A tryptophan sits where a helix gives way to a loop with two glycines, next to a run of strands and a highly charged helix. This is the site our antibody Fv faces on its target, a DUF4268 domain-containing protein from Chloroflexota.

The target sequence, possibly one domain of the protein: MNSPSWTIFVEQYPQVMAAYRKIAKMDWFKDGGWVAFVGHYTHGIFMQLYKPHWSNQEFNGIHFELALDAKCIENRTASIQLHITHQAVLPDRDKFNAVTIPRMKRMVEEWGGAQYEFSETKSSERLNLDVPYAKTTFARRISEEFTQICELGEIIDEALEELWPPRCPKITKADK

The starting Fv: VH: QVQLQESGPGLVKPSQTLSLTCSFSGFSRKITKYRLGWIRQPSGKGLEWLAYISSYDKTYYNPSLKSRLTISKDTSKNQVSLKITSVTAADTAVYFCARRDGFIKTYWGQGTLVTVSS VL: DIQMTQSTSSLSASVGDRVTITCRASQRINYLLAWYQQKPGKAVKLLIYYADVLASGVPSRFSGSGSGTDYTLTISSLQQEDFATYFCQQGFNNQYTFGQGTKLEIK

Computed backbone of the complex, before any changes:
């Protein structure tokens, strides 16, 4: 089999949807204001998890992403990434990175962290995780790894609030 | 090809400081990117982790030995070292260095015997 | 500290047998567990990492399973070269404790 895009779609898309369904039932996802999007491109499948205020327009903002192509499926290794920086919607990318990246590095180290790898480019800062799986464990393993890595979402929320707090007035609520 | 080679004194007298060095070769990255550490095995006994140093130079020590252990890293020489102070006969063991990749995928050295004797 | 317990210190078996070795953690370790094989005078060999992922070059008769606190190494059809001591190790929380080991001997 030459690994055409239809083979990826038929064989692996149901497994990505099974992972999504496991995540969607979890309290942290439901109660934390998360959204998910499952899509495809010519040679692969992706799933993004993000929060609406992270400004993830057109899938280019701050988000967690599962990406699978034919090589990933052949090697039974799924790529999970956190895209830390979004160029289009952040007032100051360097300031956001200076706040978030050290905090994220410290947190993953507390998790025993050698599987988490930070990489840097001019356009994006990323955290990478290549998850080995067996055919029968894909959905369980992916949902559990997202549960762990998505704890970093609190660092993103804190940094956005610290650097660029929303203009919504809170004085009418904070009568204490 | 990843290779780890321990180097040590072979014989150490009681109350002295035991110093061990691990040299690394065949790495695609600098050793600053890896979690590196030490494990020992007394003759006929189980494995006991001693210390690890992270890619951010944070050190972790086995609590039962913490006051006597020091782990350090020399990135210019691709080496990780362990010191154990005030040794006794109980410190006689084979000492292994190890590289720990993600998901506890571990690479081991061959080990070096250290004997503590008068 | 997370303690790892291998309840069986010695196990006798014959070539061809199916063998299981168990390891229990004192708390949940989120699949961050490895299995090692050690023969006398030989280097320690990684068999399984991430609870159930076979290391490169390890025969497919070895498998790992488990979750939470309970993990198992299985050898589906024991071979002469499999008589050795087997250790588990956890990698959660930066405390890298080993089980006591299980010696697998010829019956």
């Amino acid at each position: 089999m030459n690994s055409p895009s239809w083979t990826i779609f038929v064989e692996q898309y149901p497994q990505v949807m099974a992972a999504y369904r496991k995540i969607a039932k979890m309290d942290w996802f439901k109660d934390g204001g998360w959204v998910a999007f499952v899509g495809h491109y010519t040679h692969g499948i992706f799933m993004q998890l993000y929060k609406p205020h992270w400004s993830n327009q057109e899938f280019n903002g701050i988000h967690f992403e599962l990406a699978l192509d034919a090589k990933c499926i052949e090697n039974r290794t799924a790529s999970i990434q956190l895209h830390i920086t979004h160029q289009a919607v952040l007032p100051d990318r360097d300031k956001f990175n200076a706040v978030t990246i050290p905090r994220m590095k410290r947190m993953v180290e507390e998790w025993g962290g050698a599987q988490y790898e930070f990489s840097e480019t001019k356009s994006s800062e990323r955290l990478n995780l290549d998850v080995p799986y067996a055919k029968t464990t894909f959905a369980r393993r992916i949902s559990e790894e997202f549960t762990q890595i998505c704890e970093l979402g609190e660092i993103i929320d804190e940094a956005l609030e610290e650097l660029w707090p929303p203009r919504c007035p809170k004085i009418t609520k904070a009568d204490k | 090809q990843v290779q780890l080679q321990e180097s040590g004194p072979g014989l150490v007298k009681p109350s002295q400081t035991l110093s061990l060095t691990c040299s690394f070769s065949g790495f695609s990255r600098k050793i600053t990117k890896y979690r590196l550490g030490w494990i020992r095995q007394p003759s006929g006994k189980g494995l006991e982790w001693l210390a690890y140093i992270s890619s951010y130079d944070k050190t972790y020590y086995n609590p039962s030995l913490k006051s006597r252990l020091t782990i350090s890293k020399d990135t210019s020489k691709n080496q990780v070292s362990l010191k154990i102070t005030s040794v006794t006969a109980a410190d006689t063991a084979v000492y292994f260095c190890a590289r720990r990749d993600g998901f506890i995928k571990t690479y081991w050295g061959q080990g070096t015997l250290v004997t503590v004797s008068s | 500290d997370i303690q790892m317990t291998q309840s069986t210190s010695s196990l006798s078996a014959s070539v061809g047998d199916r063998v299981t070795i168990t390891c229990r953690a004192s708390q949940r370790i989120n699949y961050l567990l490895a299995w090692y094989q050690q023969k006398p005078g030989k280097a320690v060999k990684l068999l399984i990492y991430y609870a159930d992922v076979l290391a490169s070059g390890v025969p497919s008769r070895f498998s790992g399973s488990g979750s939470g606190t309970d993990y198992t190494l299985t050898i589906s059809s024991l071979q002469q070269e499999d008589f050795a001591t087997y250790f588990c190790q956890q990698g959660f929380n930066n405390q890298y404790t080993f089980g006591q080991g299980t010696k697998l001997e010829i019956k």

All structures and binding outcomes here are computed, and none has been measured. H: and L: mark the binder's heavy and light chains, target residues have no prefix, and numbering is sequential along each chain.

Step 1 is L:D52Y/N94P. L:Asp52 forms salt bridges with Arg140 and Arg141, while L:Asn94 hydrogen-bonds to the Glu109 backbone. These mutations are predicted to disfavor binding. No reliable pose emerges, but losing the acid beside two arginines is a plausible cost.

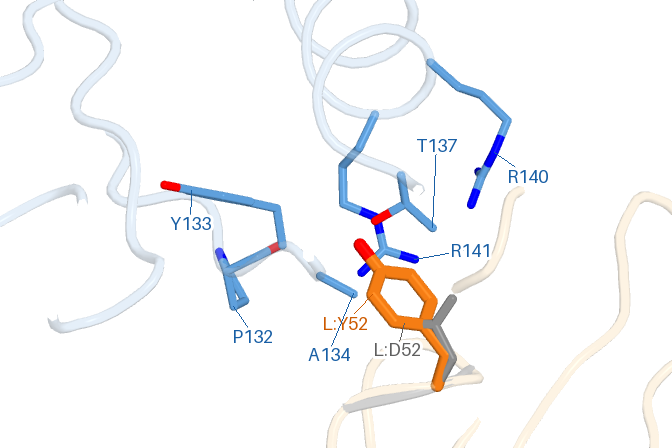
L:D52Y overlaid on the earlier pose near Arg140 and Arg141, with the old side chain gray, the new one orange and target residues blue. The close-ups each come from a single predicted structure, whose polar contacts are dashed; some don't hold up in repeat predictions, and the text doesn't count them.

For step 2, consider H:G102L/F103S with L:F92Y. H:Gly102 grazes Ala114 and Gln115, H:Phe103 rests against Gln115, Leu129, Val131 and Pro132, and L:Phe92 has no lasting contact. Predicted affinity is lowered. The binder's placement is uncertain, though giving up the H:Phe103 ring may contribute.

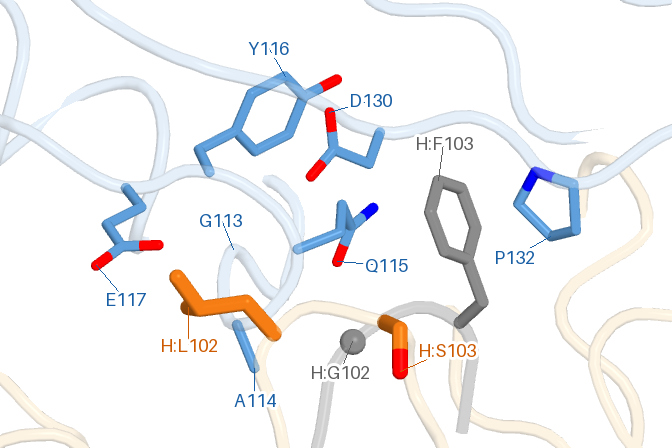
H:G102L/F103S on the earlier pose, near Gln115, Glu117 and Pro132.

Step 3 combines H:R35K/F103L with L:D52E/G91D. H:Arg35 pairs with Glu109 and bonds to the backbone of Gly112, which L:Gly91 brushes; H:Phe103 and L:Asp52 make the contacts above. With these changes, binding is likely to be poorer. Without a trustworthy pose, the four effects cannot be separated.

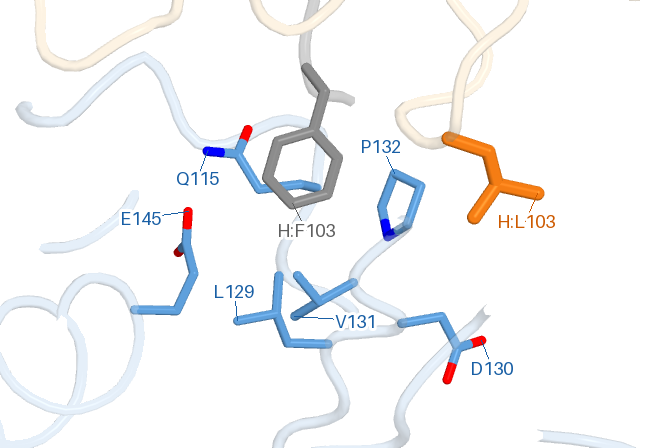
H:F103L on the earlier pose, beside Leu129, Val131 and Pro132.

Step 4 is H:R100K with L:G91E/N94G. H:Arg100 has no regular target partner, while L:Gly91 skims Gly112 and L:Asn94 bonds to Glu109. The set disfavors binding in the model, so the start remains the running best. The pose is unresolved; perhaps an acid fits poorly at L:91, as step 3 also placed one there.

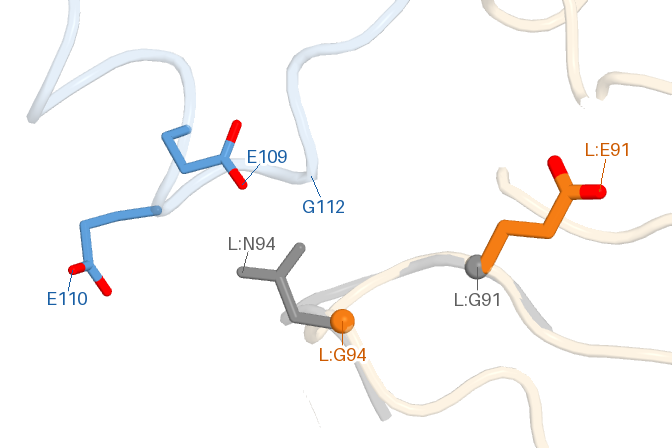
L:G91E/N94G on the earlier pose, near Glu109, Glu110 and Gly112.

In step 5, consider L:N30R/N93T, replacing asparagines that lightly touch Gln148 and Glu110, respectively. Predicted affinity is raised, making this the running best. L:Arg30 forms a salt bridge with Glu145, which H:Phe103 now also touches, while L:Thr93 has no stable contact. The new charge pair is the likelier explanation, although neither mutation is tested alone.

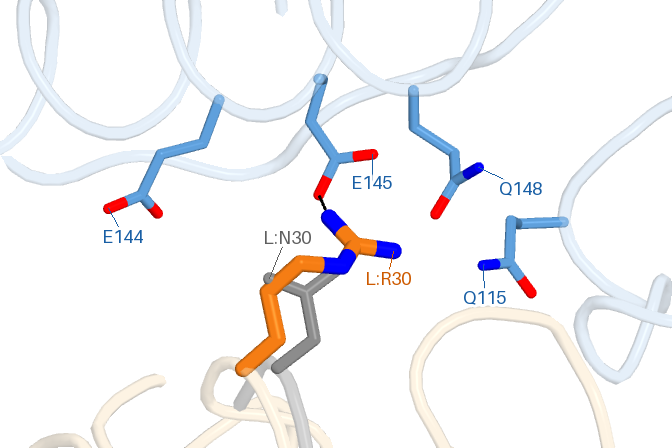
L:N30R beside Glu144, Glu145 and Gln148.

Step 6 tries H:G102L alone, at the glycine next to Ala114 and Gln115. If it is made, binding is likely to be far poorer. No dependable pose results, perhaps because leucine lacks room while H:Phe103 is its neighbor.

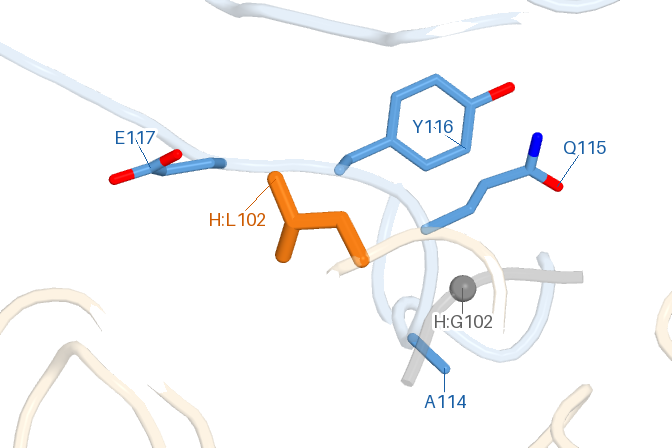
H:G102L beside the target stretch from Ala114 to Glu117.

Step 7 joins H:G102L/F103S to L:N94Y. The glycine skims the target loop, the phenylalanine covers the patch around Val131, and the asparagine holds the Glu109 backbone. This combination is predicted to strongly favor binding and becomes the running best.

The pose shifts. H:Leu102 lies against Glu117, H:Ser103 against Pro132, and L:Tyr94 against Gly113 and Ala114, bonding to the Gly113 backbone. H:Arg35 leaves Glu109 and Gly112, replaces H:Arg29 as Glu117's salt-bridge partner, and bonds to the Ala114 and Tyr116 backbones. Serine probably makes room for leucine. Yet that pair loses in step 2, so its benefit seems to depend on the light chain, possibly L:Tyr94 or the step 5 mutations.

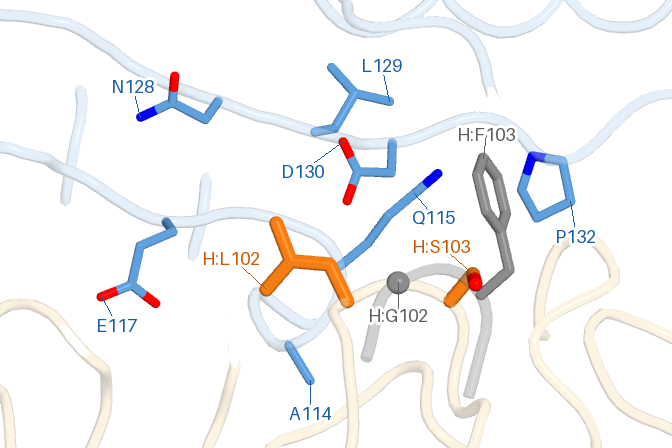
H:G102L/F103S near Glu117, Leu129 and Pro132, with the old binder overlaid on the new pose.

For step 8, consider H:I31D, at an isoleucine with no persistent target contact. Computed affinity is raised, and the mutation is carried forward. The aspartate finds no steady partner here either, though H:Lys33 gains packing against Asp130. The contacts do not clearly explain the gain.

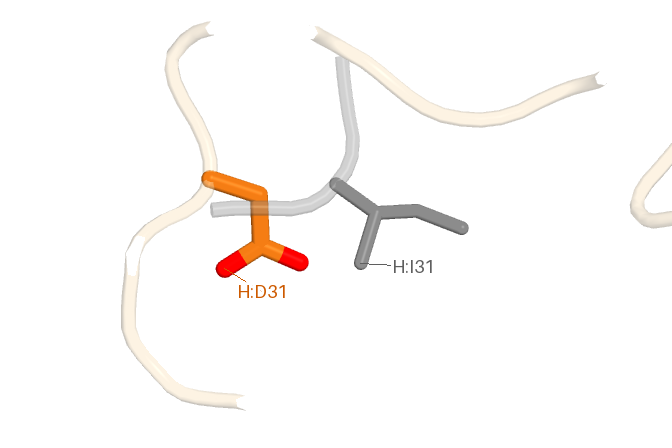
H:I31D, with no target residue close enough to draw.

Step 9 is L:G91A, where glycine just reaches Ala114 and Gln115. With this mutation, binding is likely to be comparable, and it is not kept. Alanine only brushes Ala114. L:Tyr31 and L:Tyr50 each trade one hydrogen bond for another, changes that may roughly cancel.

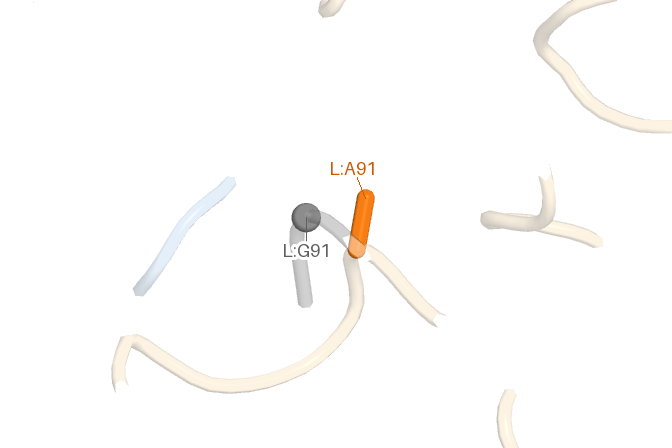
L:G91A, with no target residue within drawing range.

Step 10 is L:F92Y. In the shifted pose, L:Phe92 sits against Trp111 and Gly112 and makes backbone-to-backbone hydrogen bonds with Gly113 and Ala114. The mutation has a neutral influence on predicted binding, leaving the running best unchanged. Tyrosine keeps the packing, adds a bond to the Trp111 backbone and loses the one to Gly113. Either ring seems to serve.

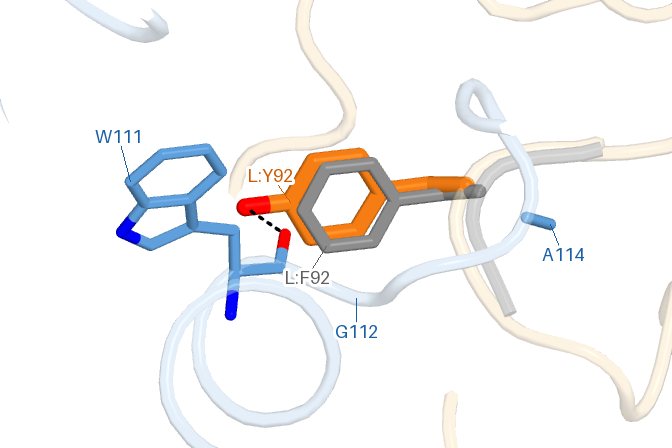
L:F92Y beside Trp111, Gly112 and Ala114.

In step 11, consider H:Y56N, removing a ring that lies across Glu117, Ser119, Glu120 and Thr121. Modelled affinity is neither raised nor lowered, and tyrosine stays. Asparagine makes only glancing contact with Glu117 and Phe118, suggesting that the ring's broad contact contributes little.

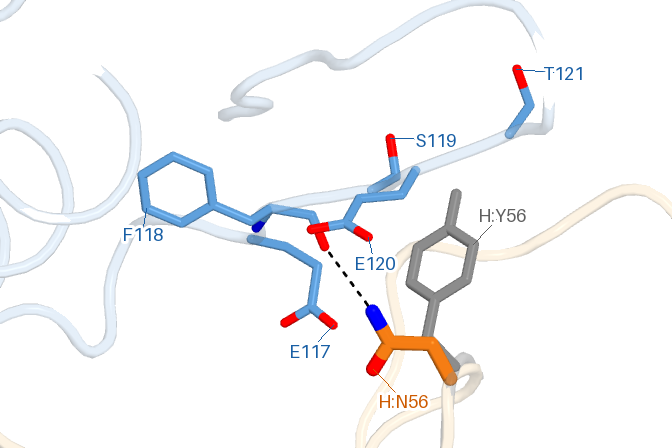
H:Y56N along the target stretch from Glu117 to Thr121.

Step 12 combines H:K33Y/I104G with L:L32A/F92Y. H:Lys33 pairs with Asp130, bonds to Ser79 and touches Asn128, while H:Ile104 has no firm contact. L:Leu32 meets Gln115, and L:Phe92 lies by Trp111 and the loop. If these mutations are made, binding is likely to be better, and all four enter the running best.

H:Tyr33 rests against Glu117 and Asn128, hydrogen-bonding to the latter. L:Ala32 still meets Gln115, L:Tyr92 adds the Trp111 backbone bond, and H:Gly104 has no steady partner. H:Leu102 also reaches Asp130, and L:Val53 reaches Pro132. A closer fit along the strands may explain the gain, but no single mutation can claim it.

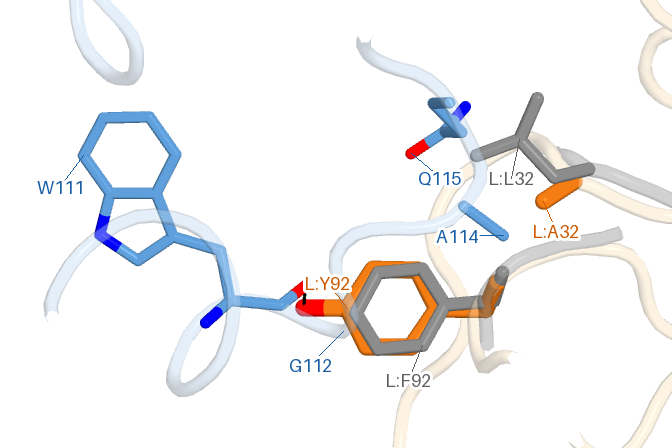
L:L32A/F92Y near Trp111, Gly112, Ala114 and Gln115.

Step 13 is H:Y33F/L102I/S103F with L:Y94N. H:Tyr33 bonds to Asn128, H:Leu102 nestles between Gln115–Glu117 and Asn128–Asp130, H:Ser103 touches Pro132, and L:Tyr94 holds Gly113. The set is predicted to strongly disfavor binding. No convincing pose forms, and two bulky neighbors at H:102 and H:103 may repeat the crowding suspected in step 6.

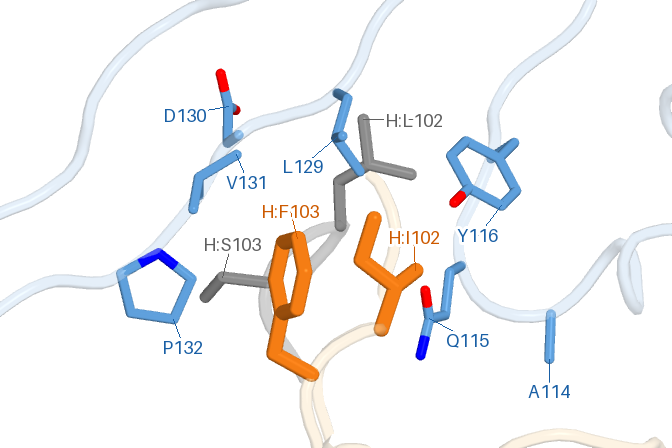
H:L102I/S103F near Gln115, Leu129 and Pro132.

For step 14, consider H:S103Y with L:R30Y, replacing the serine against Pro132 and the arginine paired with Glu145. Relative to the running best, predicted affinity is sharply lowered. With no reliable pose, crowding beside H:Leu102 and the lost charge pair are both plausible causes.

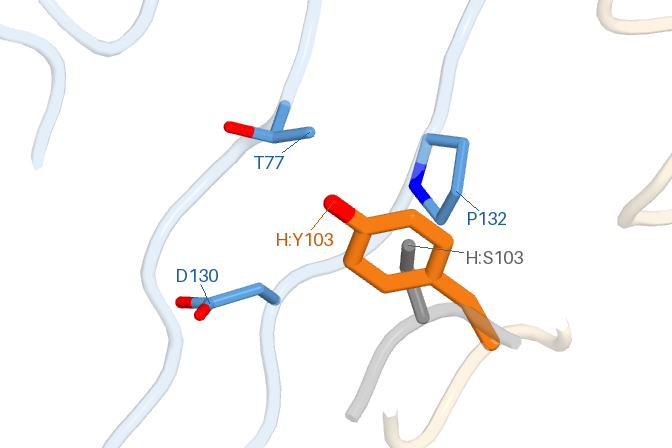
H:S103Y near Thr77, Asp130 and Pro132.

Step 15 is L:R30Y/Y50T. Both original residues engage Glu145, and L:Tyr50 also lies against Val131, Pro132 and Arg141. With these mutations, binding is likely to be far poorer. The binder cannot be placed with confidence, perhaps because it loses both partners for Glu145 along with the ring's packing.

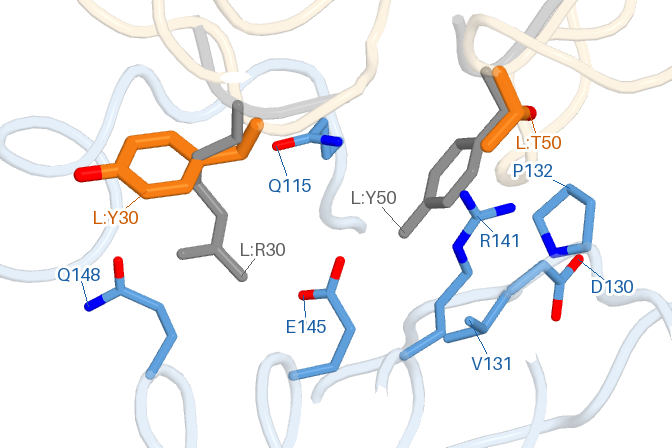
L:R30Y/Y50T on the earlier pose, near Pro132, Arg141 and Glu145.

Step 16, H:Y33K/L102G/S103F with L:T93N, restores four starting residues. The current heavy-chain trio covers the strands around Glu117, Asn128 and Pro132, while L:Thr93 now touches Gly112. The reversal strongly disfavors binding in the model.

H:Lys33 regains its Asp130 salt bridge and H:Phe103 its hydrophobic patch, but H:Gly102 and L:Asn93 scarcely reach the target. Hydrogen bonds from H:Arg35 to Tyr116 and H:Ser54 to Glu117 disappear. The restored contacts, even with new light-chain hydrogen bonds, apparently cannot replace the arrangement around the leucine.

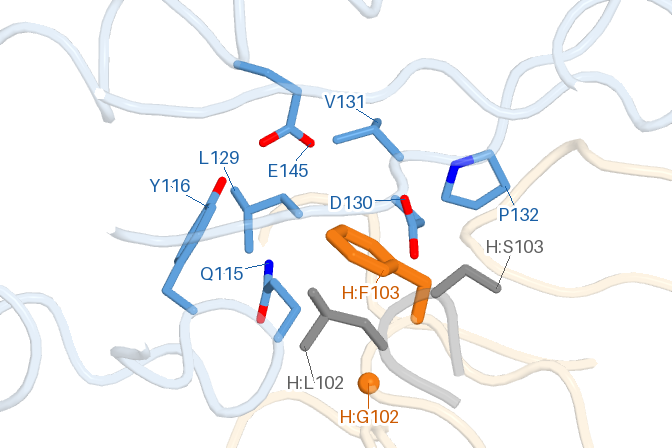
H:L102G/S103F near Gln115, Leu129, Val131 and Pro132.

The overall best is the step 12 design, predicted to bind far better than the start, with a confidently modelled interface. It carries H:I31D/K33Y/G102L/F103S/I104G and L:N30R/L32A/F92Y/N93T/N94Y.

Its sequence: VH: QVQLQESGPGLVKPSQTLSLTCSFSGFSRKDTYYRLGWIRQPSGKGLEWLAYISSYDKTYYNPSLKSRLTISKDTSKNQVSLKITSVTAADTAVYFCARRDLSGKTYWGQGTLVTVSS VL: DIQMTQSTSSLSASVGDRVTITCRASQRIRYALAWYQQKPGKAVKLLIYYADVLASGVPSRFSGSGSGTDYTLTISSLQQEDFATYFCQQGYTYQYTFGQGTKLEIK

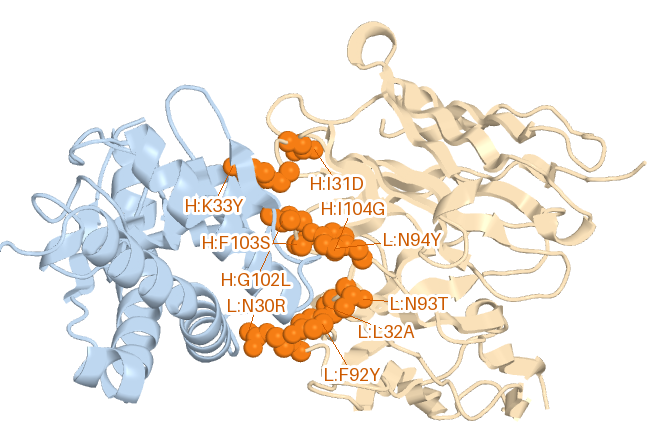
The final complex, with the target pale blue, the binder pale orange and side chains that differ from the start as orange spheres.

So what does this target want? Along the strands, the predictions favor leucine at H:102 beside a small serine at H:103, in the context of this light chain. H:Arg35 supplies a positive charge for Glu117 and hydrogen bonds for the loop backbone, while H:Tyr33 meets Asn128. Aspartate is favored at H:31, where the final model pairs it with Lys71. The ring at H:56 appears dispensable.

Over Trp111 and the glycine loop, the favored design places aromatic rings at L:92 and L:94, well suited to lying on exposed backbone. At the charged helix, it offers L:Arg30 and L:Tyr50 to Glu145, and L:Asp52 to Arg141.

The predictions argue most clearly against bulky side chains at both H:102 and H:103. More tentatively, since these changes only come in combinations, they discourage an acid at L:91 and the loss of the charges at L:30 and L:52 or the rings at L:50 and L:94.